# Substitutions in a minibinder against Elongin-B

The target is arthropod Elongin-B.

Target sequence: MDVFLMIRRHKTTIFTDAKENTSVAELKRMIEGILKVRPHDQKLYNQDNEVMEDENTLQDYGIQMSTAKAQAPAQLGLALRDEHGEFEPLEITPYSSPPDLPEVMKNQEAANGQEQVA

Starting binder sequence: NNDEEKIIFEYEGPLGGKIIIAKKKDGSWLVRVTLKHRKTGEEKIINMYFKPTVKSLKEVLRKVREYVRLALKQALLDAEKEAAKNQ

Predicted complex (target, then binder):
């Protein structure tokens, strides 16, 4: 029952997978492993910008295998608690234009040639 | 600490983009890709988690390419929406 997530905050995107029955609290612990921000300092938002409650599951918010696929993951918002103990507003920084793809990402042969350590 | 990460692949391109791939003790993978727009200097940071069932760096790099392309597609869609607002 794998579901795929794209979690966005400011300039940061997180791609991870979970289960339909993963709790929001568990997802916050997964995010802690990635961003090193404790769950108490995290606020997650579903696609309707509703706050996701810790005791609920991803499935409770309509995130399920049939809709949250690797090629089209469910998009969530993330806000973090600031130094004053208040949550920042939910904001995702718009990108003015797409960046260039790094050379290692252009094809398989370039990636193999770029893997060697100098 | 118990979730110590070991960097097993690191690349920095001439345009300022970066890939860092780390493997955790439980066999899972953490990947951070930094994309940098050469003209504007704008950065986008993409973090990826992969389960321990992914066994090779080659497989991780293939998945990273697919996620980076998805992130760039979304950035293009976001930019098109911003341009439409300015009409």
């Amino acid at each position: 029952m794998d579901v795929f997530l794209m979690i966005r905050r400011h300039k940061t995107t997180i791609f991870t997978d979970a289960k339909e029955n993963t709790s929001v609290a568990e997802l916050k612990r997964m995010i802690e492993g990635i961003l090193k921000v404790r769950p108490h300092d995290q606020k997650l938002y579903n696609q309707d910008n509703e706050v996701m409650e810790d005791e609920n599951t991803l499935q409770d918010y309509g995130i399920q295998m049939s809709t949250a696929k690797a090629q089209a993951p469910a998009q969530l918002g993330l806000a973090l608690r600031d130094e004053h103990g208040e949550f920042e507003p939910l904001e995702i920084t718009p990108y003015s234009s797409p960046p260039d793809l790094p050379e290692v990402m252009k094809n398989q042969e370039a990636a193999n040639g770029q893997e060697q350590v100098a | 600490n118990n979730d110590e990460e070991k960097i097993i692949f690191e690349y920095e391109g001439p345009l300022g983009g970066k890939i860092i791939i780390a493997k955790k003790k439980d066999g899972s993978w953490l990947v951070r890709v930094t994309l940098k727009h050469r003209k504007t200097g704008e950065e986008k940071i993409i973090n990826m988690y992969f389960k321990p069932t992914v066994k090779s760096l080659k497989e991780v790099l293939r998945k990273v390419r697919e996620y980076v392309r998805l992130a760039l597609k979304q950035a293009l869609l976001d930019a098109e929406k911003e341009a439409a607002k300015n009409q």

Every structure and every effect on binding described here comes from computed models of the complex, with nothing measured experimentally.

## Phe9Leu + Tyr11His

In the binder's first strand, Phe9 grazes target Gln114 and Glu115, and Tyr11 rests on target Val104. Is Phe9Leu + Tyr11His expected to keep, gain or lose binding?

It is predicted to keep it, so the starting design remains the current lead. Both new side chains meet target Val104, and His11 also reaches target Glu103. These gains may be offset by contacts lost with target Ser96, Pro98 and Pro99.

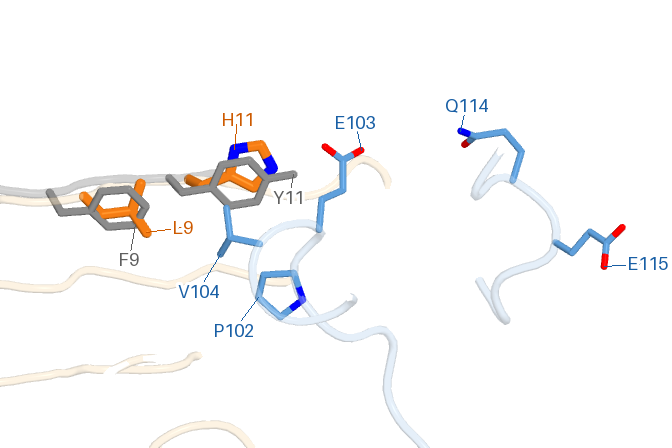
Phe9Leu + Tyr11His near target Glu103, Val104, Gln114 and Glu115, with old side chains gray, new ones orange and target residues blue. Dashes in these pictures mark polar contacts in a single prediction; the text counts only contacts that most of the models share.

## Leu70Tyr

Leu70, on the binder's helix, sits against target Phe15 and Pro73. Does Leu70Tyr weaken or strengthen the binder's grip?

It weakens the predicted grip and is dropped. The tyrosine keeps those neighbors and adds target Met6 and Ala72, so lost contact cannot explain the result. Its bulk or polar hydroxyl may fit this nonpolar patch poorly.

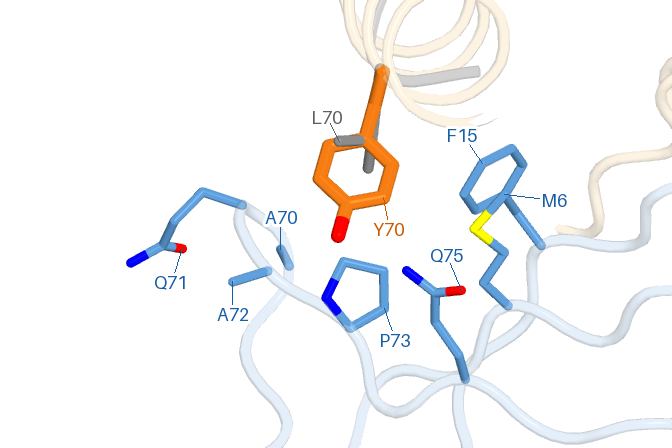
Leu70Tyr with target Met6, Phe15, Ala72 and Pro73.

## Leu35Trp

Leu35, in the binder's third strand, touches target Pro99 and Pro102. Does Leu35Trp bind better or worse than the current lead?

Worse, the model predicts, so leucine stays. Tryptophan keeps only target Pro99, while binder His37 loses that proline and binder Lys44 loses its hydrogen bond to target Thr13. The large ring probably disturbs the fit of the target's proline-rich stretch.

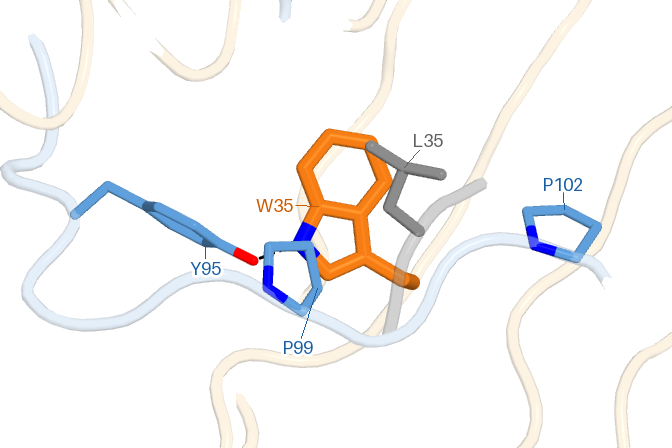
Leu35Trp beside target Tyr95, Pro99 and Pro102.

## Leu70Ala

Is Leu70Ala, which shortens the binder side chain lying against target Phe15 and Pro73, harmful or helpful to the complex?

It is predicted to be very harmful and is discarded. Alanine only brushes target Phe15 and no longer reaches Pro73. A methyl group is probably too small to cover the hydrophobic surface that leucine buries.

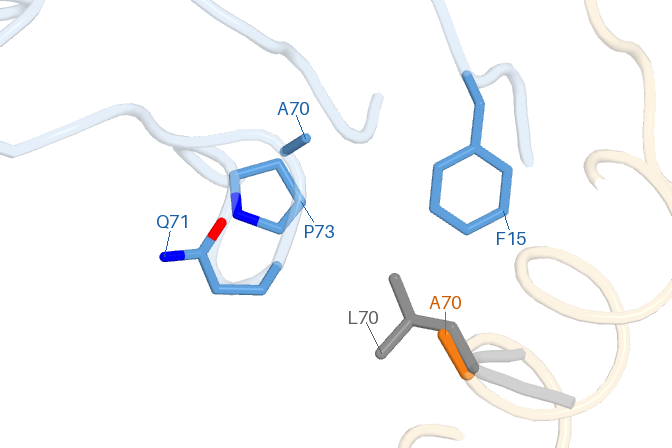
Leu70Ala with target Phe15, Gln71 and Pro73.

## Tyr11Asp + Ile46Ser

Binder Tyr11 contacts target Val104, and Ile46, in the binder's fourth strand, leans on target Phe15. Does Tyr11Asp + Ile46Ser tighten or loosen the modelled complex?

It loosens the modelled complex and is not kept. Asp11 hydrogen-bonds to the backbone of target Glu103 and Val104, and Ser46 still touches target Phe15, but contacts elsewhere with target Ser97, Pro102 and Met105 disappear. Small, polar serine may cover the aromatic ring poorly, although either substitution could be responsible.

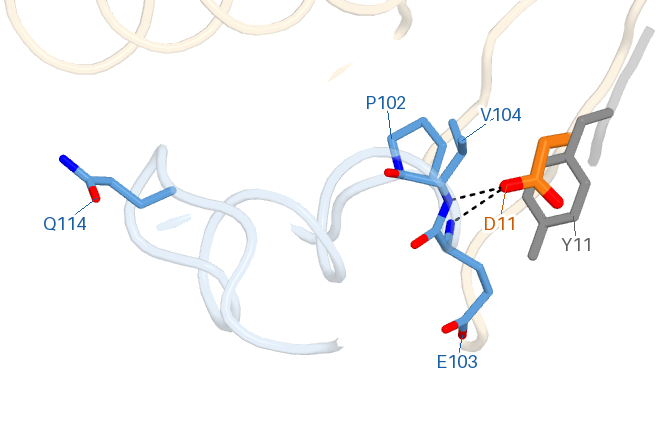
Tyr11Asp near target Pro102, Glu103 and Val104.

## Asn47Leu

Asn47, in the binder's fourth strand, pairs its backbone with target Thr13 and Phe15 and touches target Ile14 and Ile34. How does Asn47Leu bind compared with the current lead?

It is predicted to bind more tightly and becomes the current lead. Leucine preserves those contacts and adds target Thr12 and Leu35. The likely advantage is that a hydrocarbon side chain now occupies a largely nonpolar site, where an amide is costly to bury.

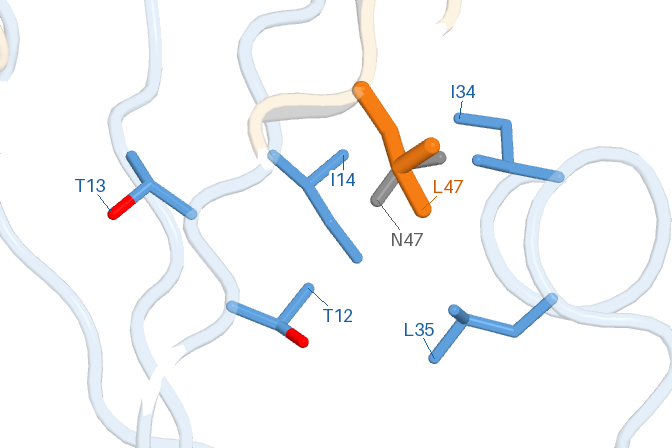
Asn47Leu among target Thr12, Ile14, Ile34 and Leu35.

## Leu15Gly + Lys73Glu

Leu15, in a binder loop, skims target Asp100, while Lys73 on the binder's helix has no steady target partner. Should Leu15Gly + Lys73Glu keep, gain or lose binding?

It is expected to keep it, and the current lead stands. Neither new residue holds a target contact, which probably explains why removing a side chain and reversing a charge matter so little.

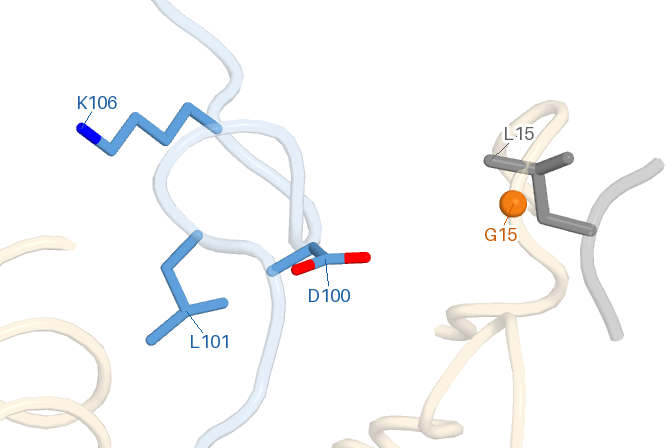
Leu15Gly near target Asp100, Leu101 and Lys106.

## His37Ser

His37, in the binder's third strand, hydrogen-bonds to target Ser97 and touches Pro99. Is the grip weaker or stronger with His37Ser?

Neither: the predicted grip is essentially unchanged, and histidine stays. Serine makes only glancing contact with target Ser97 through Asp100, suggesting that the histidine's interactions contribute little.

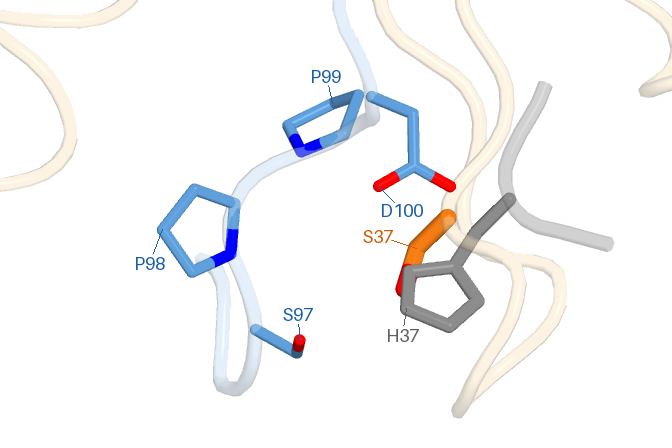
His37Ser alongside target Ser97, Pro98, Pro99 and Asp100.

## Lys44Met + Ala79Phe

Lys44, in the binder's fourth strand, hydrogen-bonds to target Thr13 and lies against target Tyr95, which Ala79 on the binder's helix scarcely reaches. Does Lys44Met + Ala79Phe leave binding better or worse?

Better, by prediction, and both substitutions join Asn47Leu in the current lead. Met44 gives up the hydrogen bond but keeps target Tyr95, while Phe79 spreads over target Ser96, Ser97 and Pro98. Binder Leu15 and Gly17 also gain backbone hydrogen bonds to target Glu103. Aromatic rings often sit well on proline, which may help here, but neither substitution is tested alone.

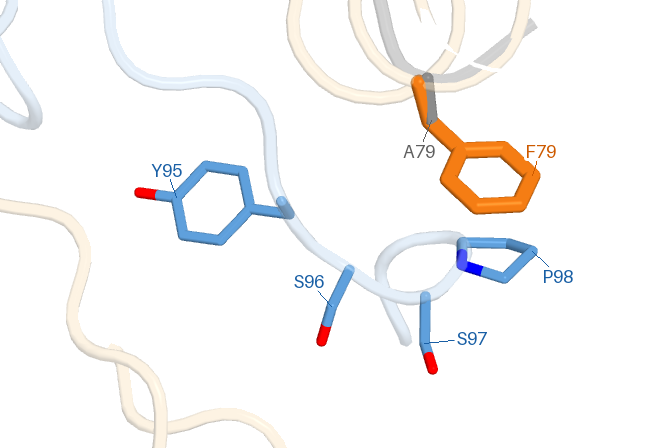
Ala79Phe with target Tyr95, Ser96, Ser97 and Pro98.

## Tyr11Trp

In the model, does Tyr11Trp, which enlarges the binder ring resting on target Val104, tighten or loosen the complex?

Neither: the modelled complex is about as tight, and tyrosine stays. Tryptophan touches both target Glu103 and Val104, so the site seems to accommodate a larger ring without rewarding it.

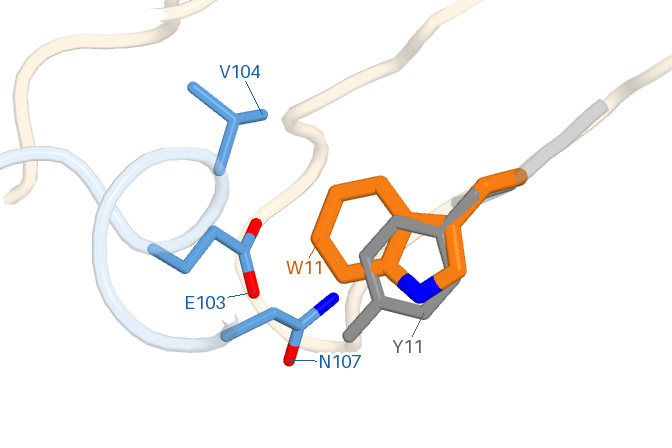
Tyr11Trp beside target Glu103, Val104 and Asn107.

## Asp78Trp

Asp78, on the binder's helix, forms a salt bridge with target Arg8 and touches target Pro94. How does Asp78Trp compare with the current lead?

It is predicted to bind more weakly and is dropped. Tryptophan contacts target Ile92 and Pro94, but the salt bridge disappears, as do the hydrogen bonds from binder Leu15 and Gly17 to target Glu103. The added nonpolar contact probably cannot repay the lost charge pairing.

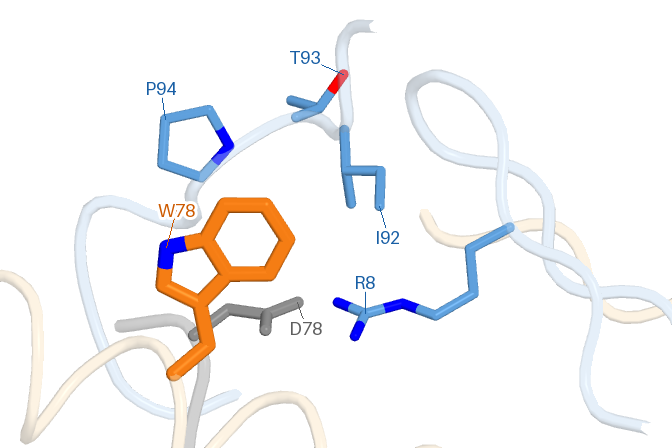
Asp78Trp with target Arg8, Ile92 and Pro94.

## Tyr49His

Tyr49, in the binder's fourth strand, pairs its backbone with target Phe15 and touches target Ile34. Is Tyr49His likely to keep, gain or lose binding?

The prediction is that it keeps it, leaving the current lead in place. Histidine preserves both interactions, plausibly because backbone pairing does not require a particular ring.

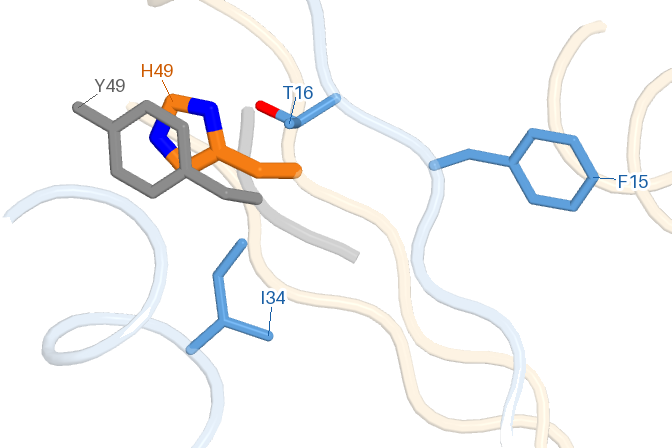
Tyr49His near target Phe15, Thr16 and Ile34.

## Ile45Leu

On the same binder strand, Ile45 makes backbone hydrogen bonds with target Lys11 and Thr13 and rests on Thr12. Does Ile45Leu weaken or strengthen the grip?

The computed grip is much the same, so isoleucine stays. Leucine repeats these contacts, suggesting that side-chain branching matters little here.

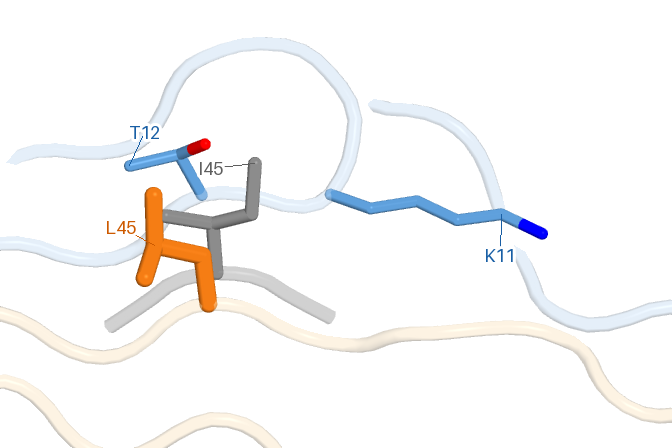
Ile45Leu beside target Lys11 and Thr12.

## Val64Ala + Tyr67Arg

On the current lead's helix, Val64 has no lasting target contact and Tyr67 lies against target Phe15. Does Val64Ala + Tyr67Arg bind better or worse?

Predicted binding looks about equal, and the pair is not adopted. Ala64 grazes target Met105, and Arg67 still meets target Phe15, perhaps using its long side chain in place of the ring.

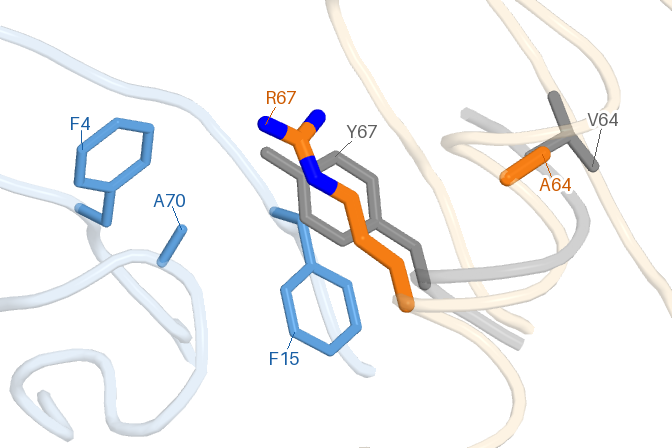
Val64Ala + Tyr67Arg with target Phe4, Phe15 and Ala70.

## Gly17Asn + Tyr67Arg

Gly17, in the binder's second strand, hydrogen-bonds through its backbone to target Glu103, and binder Tyr67 touches target Phe15. Is Gly17Asn + Tyr67Arg harmful or helpful?

It is roughly neutral in the prediction, so the current lead stands. Arg67 again keeps target Phe15. Binder Asn17 and Leu15 both lack the hydrogen bonds to target Glu103, which suggests those bonds are dispensable.

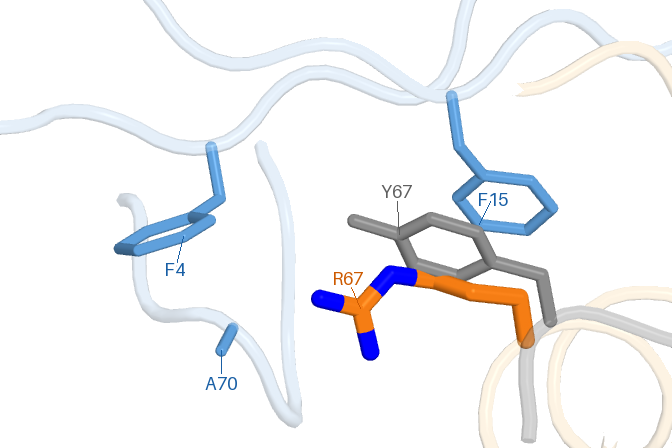
Tyr67Arg near target Phe4, Phe15 and Ala70.

## Lys36Ile + His37Ser

In the binder's third strand, Lys36 has no regular target partner, and His37 now hydrogen-bonds to the backbone of target Pro98. Does Lys36Ile + His37Ser tighten or loosen the complex?

In the model it does neither, and it is not carried forward. Ile36 brushes target Pro99, while Ser37 touches that proline and bonds to the backbone of target Ser97. The hydrogen bonds to target Glu103 vanish, so this target stretch may simply trade one set of contacts for another.

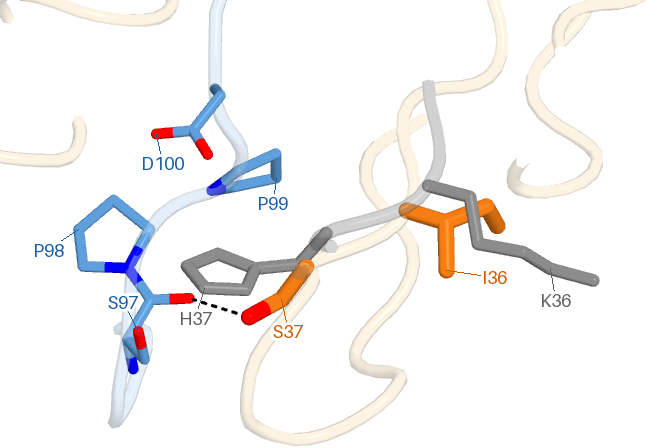
Lys36Ile + His37Ser alongside target Ser97, Pro98, Pro99 and Asp100.

## Ala75Lys + Leu76Ile

On the binder's helix, Ala75 touches target Tyr95 and Pro99, and Leu76 shares that proline. How does Ala75Lys + Leu76Ile bind relative to the current lead?

It is predicted to bind about as well, and the current lead is retained. Those contacts persist, and Lys75 adds a hydrogen bond to the backbone of target Thr93. Any benefit may be cancelled by losing the bonds to target Glu103 and the salt bridge between binder Glu42 and target Lys11.

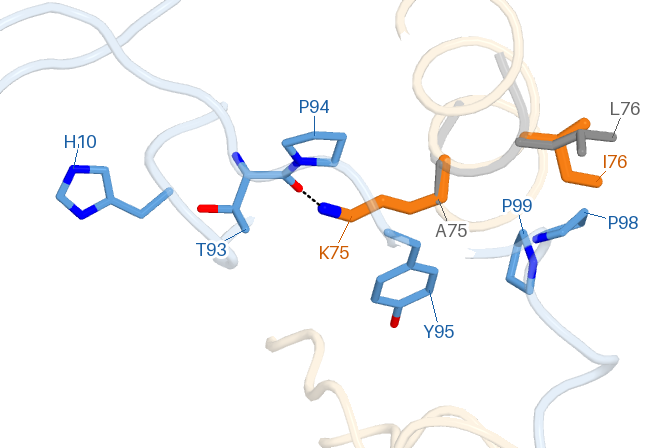
Ala75Lys + Leu76Ile with target Thr93, Tyr95 and Pro99.

## Tyr49Arg + Leu70Val

Binder Tyr49 pairs with the backbone of target Phe15 and touches Ile34, while binder Leu70 contacts target Phe15, Gln71 and Pro73. Is Tyr49Arg + Leu70Val expected to keep, gain or lose binding?

It is expected to keep it, without replacing the current lead. Arg49 retains the backbone pairing but loses target Ile34, and Val70 keeps all of leucine's partners. Valine seems large enough to cover the patch that alanine leaves open, without tyrosine's bulk.

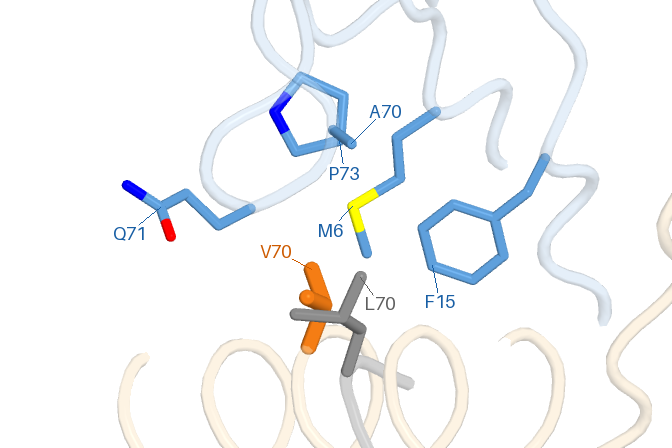
Leu70Val among target Met6, Phe15, Gln71 and Pro73.

## Lys44Met + Asn47Leu + Ala79Phe

Which design comes out best overall? The one carrying these three substitutions, which is predicted to bind better than the starting design and has a confidently modelled interface.

Final binder sequence: NNDEEKIIFEYEGPLGGKIIIAKKKDGSWLVRVTLKHRKTGEEMIILMYFKPTVKSLKEVLRKVREYVRLALKQALLDFEKEAAKNQ

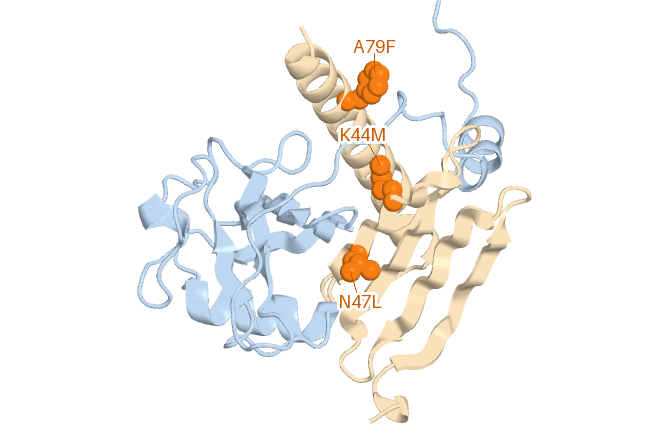
The whole final complex, with the target pale blue, the binder pale orange and the Lys44Met + Asn47Leu + Ala79Phe side chains as orange spheres.

## What does this target want from a binder?

The predictions favor a binder strand whose positions 45, 47 and 49 pair with the backbone of target Lys11, Thr13 and Phe15. Positions 45 and 49 tolerate the side-chain changes tried, whereas 47 prefers hydrophobic leucine to asparagine against target Ile14, Ile34 and Leu35.

Target Phe15 is surrounded by binder positions 46, 48, 67, 70 and 71. Here the models favor a medium-sized aliphatic residue at 70, and a hydrophobic residue at 46 is the cautious choice. Farther along the binder's helix, they favor an acidic residue at 78 opposite target Arg8. Binder Met44 and Phe79 are favored as a pair against target Tyr95 through Pro98.

The predictions argue against alanine above all at binder position 70, against tyrosine there, against tryptophan at 35 or 78, and against Tyr11Asp + Ile46Ser. Hydrogen bonds to target Ser97 and Glu103 can be lost with little predicted effect, so they appear to matter less than well-fitted hydrophobic side chains and the salt bridge to target Arg8.